Shaping a minibinder for a Salinicoccus Ig-like domain

The surface this binder covered was a patch of strands and loops with a short helical stretch, where exposed aromatic and aliphatic side chains lay among acidic ones. It belonged to a bacterial Ig-like domain-containing protein from Salinicoccus, and the sequence used may be just one domain of that protein.

Target: MMLISGCGGQKDTVILSEPVPYQSLPAHAEGIFMALEEDIFYGTPEKMHVTLLNDSREVYHYGAYYQLEYKKDGMWHIVPYRENIFAKYPDFKNTGKLLEPNEGIEQNYLPEDLDLKLAPGNYRLVKTFIHSSDDYTVSVAVPFTIR

Starting binder: MTKEEVLEEVKKRAKELLKKIEEYDKLGELNKEEGKELFKISKKFYLEVEELYKEFGDEKIEEVVQISELAYTSSPVGTQELKKELKDFLKEN

Predicted structure:
């Protein structure tokens, strides 16, 4: 018998121990849509091409920040960033941009540049938009697989 | 305020917020009004702790400020990272 656990060279993904409270996040909510161009990757993604669409009459704030979650034992858990990432990338924040009514934009996320080490498994990309009233948010998620 | 007084004030606010986050966690997925309330209290915590941090540049408080900003702007989804940060901060201080 051969153990293949070391094939691919990836260690287990670091996650927070508590599952997230929102286990069923949709890819669209309140007129905000998110899509990934590719939903299957091999190893930690070098580039994730994302499209964002605001098909509402509201203005939302957002930024470069995104969240990754890993599925463990049927539950989503946050993949945390190291603290030094926010010092290294001060613009990695969830503010600074506006998504206007009927606006579509594209973003590229580079998890490898953030020193993320992602094992094979099931993930979701989570993006949060702050309503212009500055008193609530809209969150959307899109699943992807690392093989 | 002295450095010690600022730290004690931040600890007090952290304990209060942590208790509220844990109460909201028991509800599971929040409705819109609950989500607005958690956003509101998370934003208030960030703004108040950031103001206290401006008076002292303490590294321990800086980390709490950074995480709380990200957490409130991604609340309620991002609050789990804040919960962990608050627990670590209180354990170490």
């Amino acid at each position: 018998m051969m153990l293949i656990s070391g094939c691919g060279g990836q260690k287990d993904t670091v996650i927070l121990s508590e599952p997230v409270p929102y286990q069923s996040l949709p890819a669209h909510a309140e007129g905000i849509f998110m899509a990934l161009e590719e939903d299957i990757f091999y190893g930690t993604p070098e580039k994730m091409h994302v499209t964002l669409l605001n098909d509402s009459r509201e203005v939302y704030h957002y930024g470069a920040y995104y969240q990754l979650e890993y599925k463990k034992d049927g539950m989503w858990h946050i993949v945390p960033y190291r603290e030094n990432i926010f010092a290294k990338y001060p613009d990695f924040k969830n503010t600074g941009k506006l998504l206007e009514p009927n606006e579509g934009i594209e973003q590229n996320y580079l998890p490898e540049d953030l020193d993320l080490k992602l094992a094979p498994g099931n993930y979701r990309l989570v993006k949060t938009f702050i309503h212009s009233s500055d008193d609530y948010t809209v969150s959307v998620a899109v699943p992807f697989t690392i093989r | 305020m002295t450095k010690e007084e600022v730290l004690e004030e931040v600890k007090k606010r952290a304990k209060e917020l942590l208790k509220k986050i844990e109460e909201y966690d028991k509800l599971g997925e929040l409705n819109k009004e609950e989500g607005k309330e958690l956003f509101k209290i998370s934003k208030k915590f960030y703004l108040e702790v950031e103001e206290l941090y401006k008076e002292f540049g303490d590294e321990k408080i800086e980390e709490v400020v950074q995480i709380s900003e990200l957490a409130y702007t991604s609340s309620p989804v991002g609050t789990q990272e804040l919960k962990k940060e608050l627990k670590d901060f209180l354990k170490e201080n």

The binder had 93 residues and met the target mainly through its second, third and fourth helices and a loop after the first. Each candidate added mutations to the working design, the best binder so far, and was compared with it. All structures, and all verdicts on whether binding rose, fell or held, were computed rather than measured.

The first candidate was D25E/K43H/P76L. In the binder, D25 sat near the like-charged target E18, K43 formed a salt bridge with target D134, and P76 rested against target Y22. It ranked far worse. No reliable binding pose emerged, so the damage could not be traced to any one mutation.

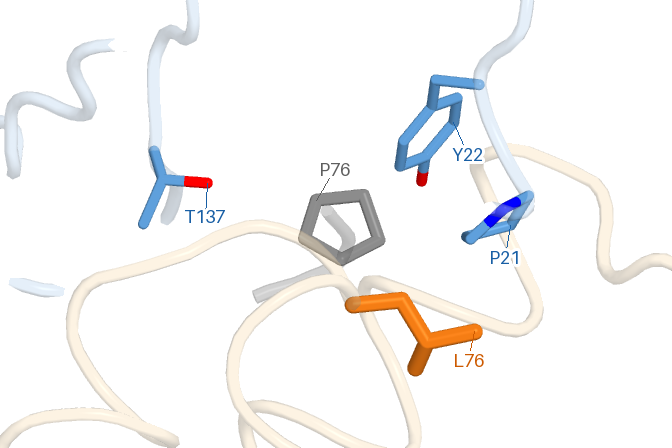
P76L near target P21, Y22 and T137, with the old side chain gray, the new one orange and target residues blue. Here and below, any dashes link polar atoms that lie close in one sampled model; only those that persist from model to model count as bonds in the text.

S74G removed a small third-helix side chain that lay against target T128. The change was predicted to be harmless. The glycine only grazed the target, while binder L70 and T73 made new contacts with target N94, perhaps compensating. With no gain, the serine stayed.

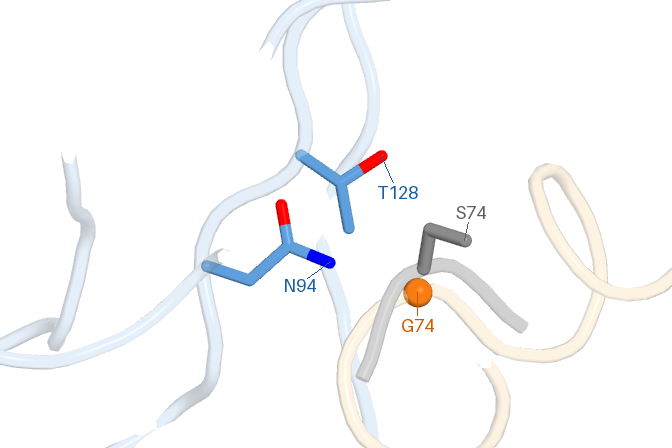
S74G beside target N94 and T128.

Next came E29M/G78L/K83P. The binder's loop residue E29 touched target Y22 and hydrogen-bonded to the backbone of target Q23 and S24. In its fourth helix, G78 brushed target Q67 and K83 paired with target E18. The combination was predicted to be severely damaging. Methionine kept only the Y22 contact, and the other new residues found no steady partner. Proline may also have disturbed the helix, since it lacks a backbone hydrogen to donate.

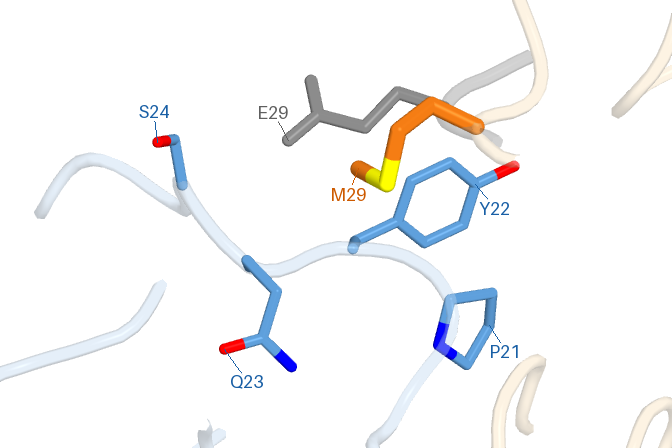
E29M with target P21, Y22, Q23 and S24.

G57K changed a binder loop residue that had no lasting contact with the target. The ranking held level. The lysine found no partner either, which probably explains the indifference.

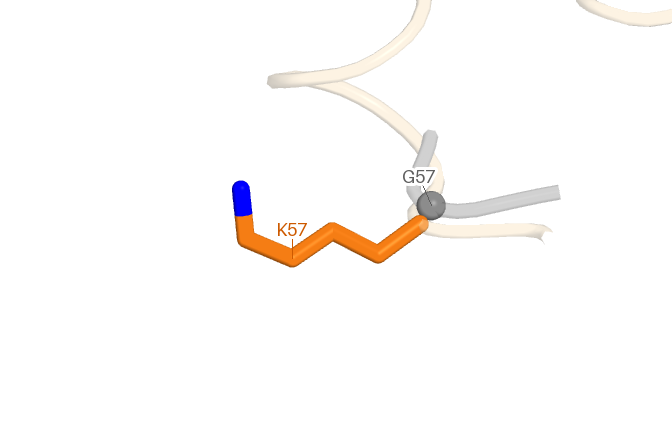
G57K, with no target residue close enough to draw.

E29L/P76A/G78F altered the binder's E29 and P76, both against target Y22, and its G78, near target Q67. This candidate ranked much worse. It had no dependable pose to inspect, though crowding by a bulky ring in place of glycine is one possibility.

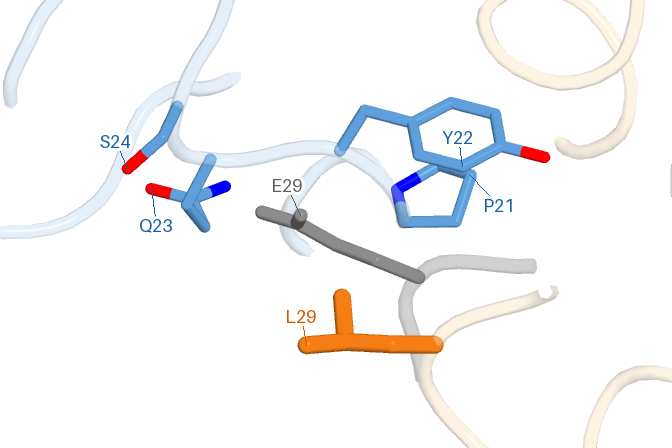
E29L alongside target P21, Y22, Q23 and S24.

K87I replaced a fourth-helix lysine that only just reached target E18. It was predicted to be tolerated. Isoleucine made no stable contact, but there had apparently been little to lose.

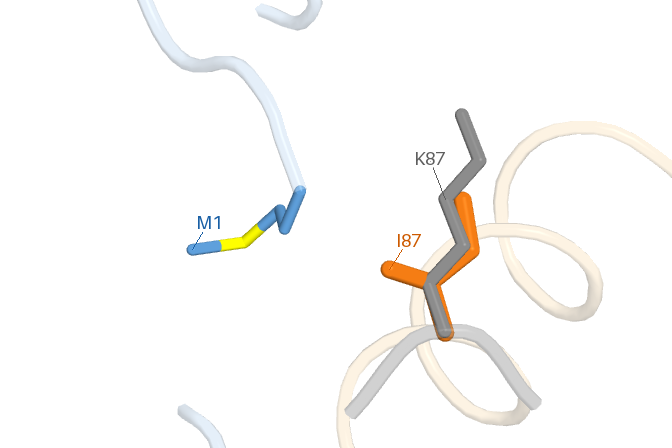
K87I and target M1, with the old binder overlaid on the new pose.

In F39A/Y72F/T73G, the binder's F39 had spread across target I130 and the D134 to T137 stretch. Its Y72 had no steady partner, while its T73 touched target T95 and I130 and made a backbone hydrogen bond to target N94. The result ranked far below the working design. Alanine and glycine scarcely reached the target, although the new F72 settled against target T95 and I130. Stripping two side chains from the same patch probably cost more than that ring restored.

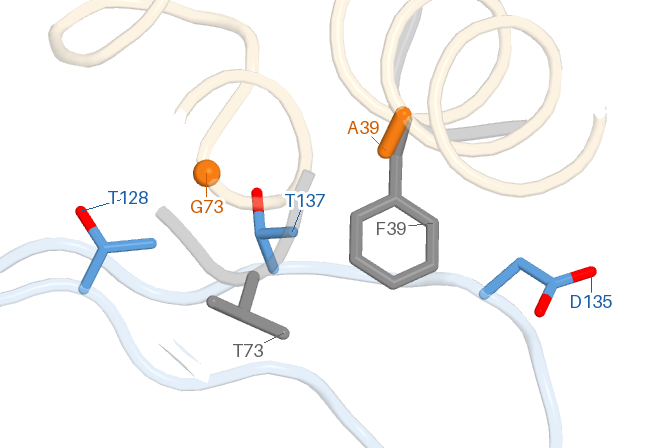
T73G and F39A near target T128, D135 and T137, with the old binder overlaid on the new pose.

E29D/K43D/L70M changed the binder's E29 at target Y22, its K43 at target D134, and its third-helix L70, which nestled against target Y65, F86 and K93. Together they were predicted to be harmless. D29 shifted to target Q23, D43 lost the salt bridge, and M70 kept only target F86. A new salt bridge from binder K32 to target E30 may have offset the losses. Even so, the K43 charge pair looked dispensable.

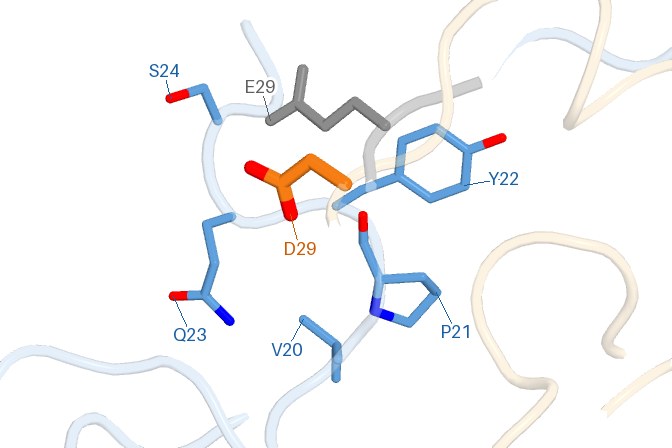
E29D beside the target loop from V20 to S24.

L30F/T73Y/S74Y introduced aromatic rings at binder L30, whose backbone bonded to target Y22, and at T73 and S74, which faced target N94, I130 and T128. The set was predicted to be harmful. F30 kept its bond and leaned on target Y22, Y73 met target Y65 and N94, and Y74 made only glancing contact. Adjacent tyrosines may have been too large, as binder L70 also lost touch with target Y65.

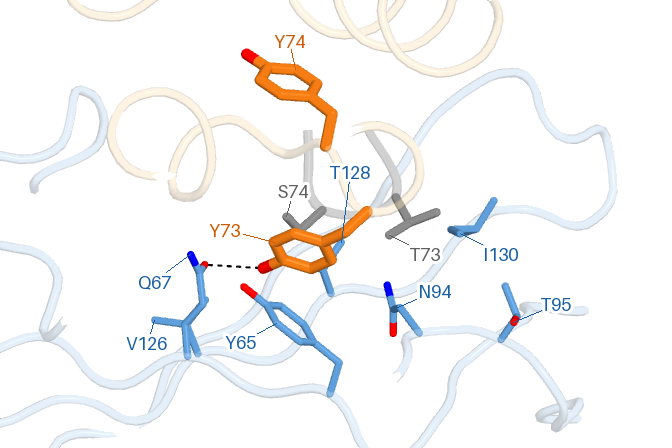
T73Y and S74Y among target Y65, N94, T128 and I130.

F39E/E63D/L70M revisited the binder's F39 ring over target I130 and its L70 against target Y65, F86 and K93, and shortened its E63, which lay against the like-charged target E83. The ranking dropped steeply. E39 and D63 hardly touched the target, while M70 retained target Y65 and F86. Since L70M had appeared in a tolerated set, the likeliest cause was trading a broad ring for a negative charge near the target's aspartates.

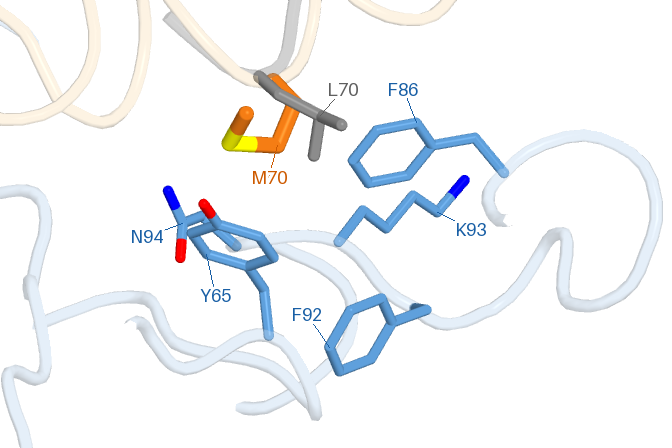
L70M with target Y65, F86 and K93.

L70I swapped the leucine against target Y65, F86 and K93 for its isomer. It was predicted to be advantageous and became the working design. Isoleucine kept the same partners, but binder E69 gained a salt bridge to target K93 and binder T73 moved snugly against target N94. Branching closer to the backbone may have seated the helix better.

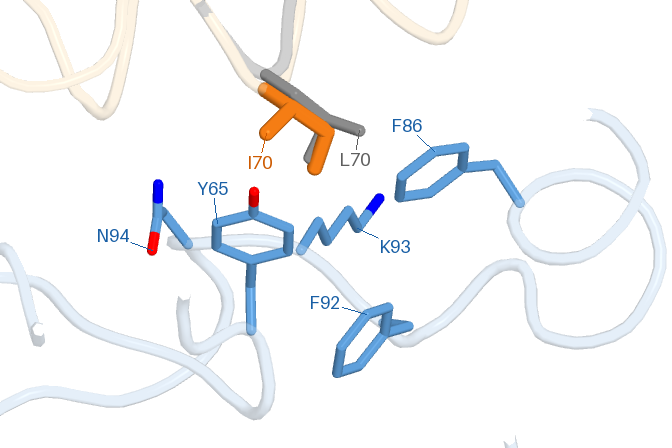
L70I with target Y65, F86, K93 and N94.

Q80L changed a fourth-helix glutamine lying against target P21 and I78. It ranked about the same. Leucine kept target I78 and exchanged target P21 for E18, seemingly an even trade.

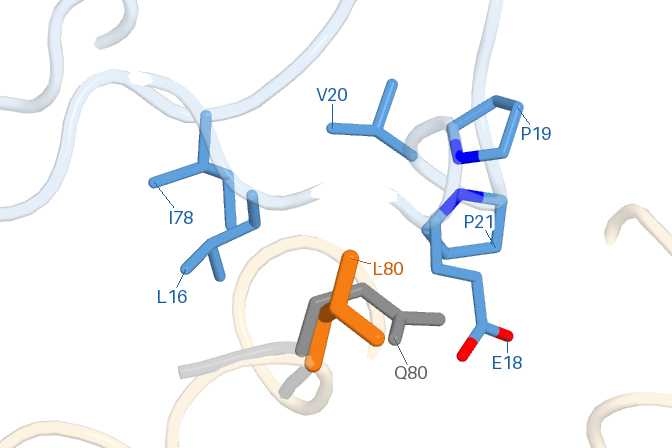
Q80L near target E18, P21 and I78.

E81Y replaced a binder glutamate that, in this working design, only skimmed a largely hydrophobic patch including target P80, Y81 and F86. The mutation was predicted to be tolerated. The new ring pressed against those residues and hydrogen-bonded to the backbone of the target's Y81. Binder V77 and Q80 each lost a contact, which may have cancelled the benefit, and the mutation was not kept.

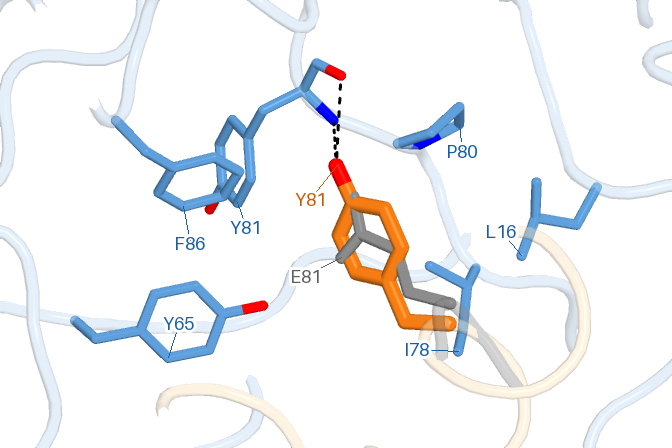
E81Y facing target P80, Y81 and F86.

K87R lengthened the binder side chain that marginally reached target E18. The ranking was essentially unchanged. Arginine formed a salt bridge with that glutamate, but such pairs often add little when exposed to water.

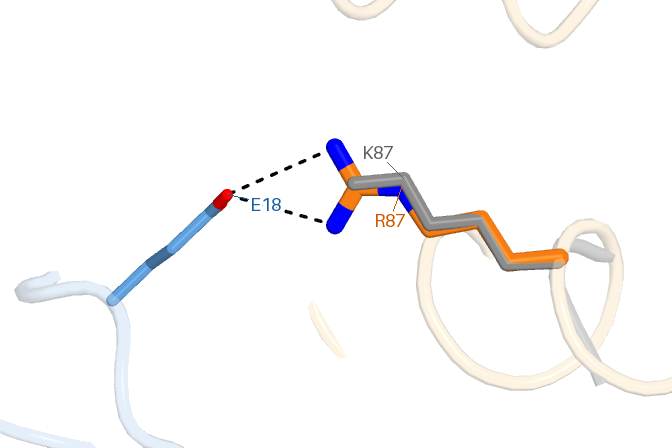
K87R and target E18.

Q66N/S74T/E81Y combined mutations at binder Q66, which brushed target F86 and A87, at S74, now hydrogen-bonded to target N94, and at the loosely engaged E81. The trio was predicted to be helpful, and all three were carried forward alongside L70I. N66 settled against target F86, T74 fitted among target Y65, N94 and T128, and the tyrosine repeated its earlier contacts. Because E81Y alone had been neutral, the gain probably needed one or both of the other mutations, perhaps through closer packing along the third helix.

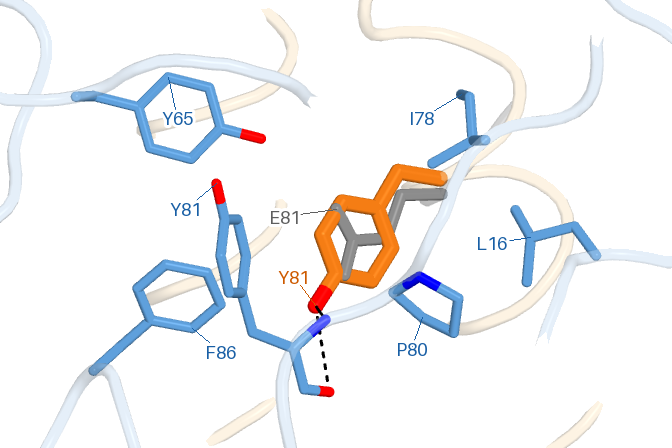
E81Y amid target Y65, I78, P80, Y81 and F86.

K36P/I70T/Y81L changed the binder's K36, which touched target Y136 and paired with target D135, its I70 against target Y65, F86 and K93, and its Y81 against target P80, Y81 and F86. This candidate ranked worse. Proline lost the salt bridge, threonine lost target K93, and leucine gave up the tyrosine's contacts for target I78. Thinner packing and a proline within the second helix could each have contributed.

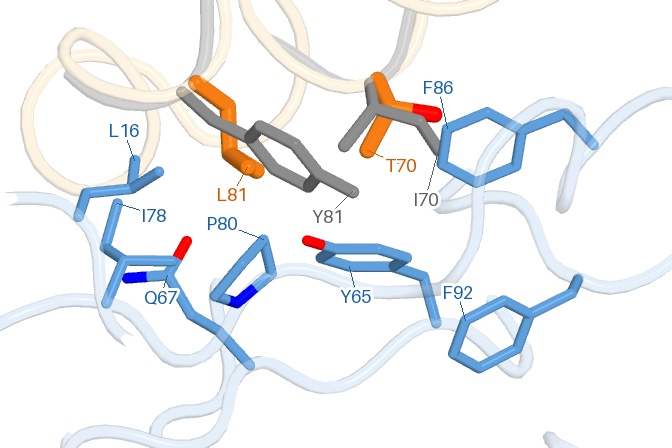
Y81L and I70T near target Y65, I78, P80 and F86.

The best design overall was Q66N/L70I/S74T/E81Y, which ranked far better than the start and had a confidently predicted interface.

Final binder: MTKEEVLEEVKKRAKELLKKIEEYDKLGELNKEEGKELFKISKKFYLEVEELYKEFGDEKIEEVVNISEIAYTTSPVGTQYLKKELKDFLKEN

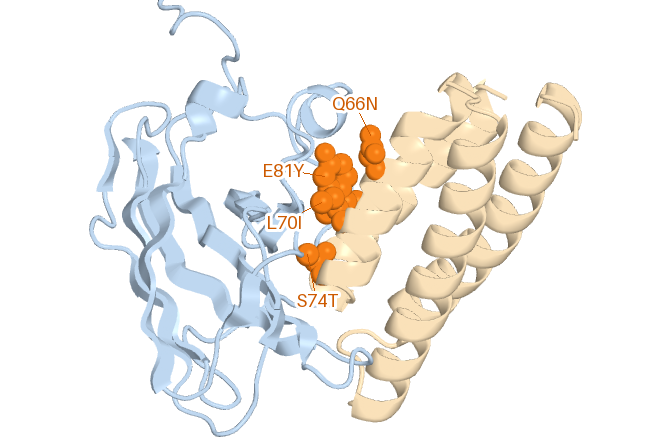
The final complex, with the target pale blue, the binder pale orange and the side chains that differ from the start as orange spheres.

The predictions favored a close fit around target Y65, F86 and N94. The clearest preference was for isoleucine at binder position 70, supported by its neighbour I67. Compact side chains suited the same helix, with asparagine at 66 and threonine at 73 and 74. Tyrosine at binder position 81 covered the adjoining patch, though it brought no gain alone. Elsewhere, the predictions favored keeping the binder's F39 ring over target I130, its P76 against target Y22 and its small G78. Every candidate that changed one of these ranked far worse, although none was changed in isolation.

Peripheral charge pairs seemed to matter less, since sacrificing one at binder position 43 or adding one at 87 left the ranking level. The changes to avoid, judging from combined mutations, were shrinking or charging the binder's F39, putting large rings at 73 and 74, adding bulk at 78, and placing prolines inside the helices that face the target.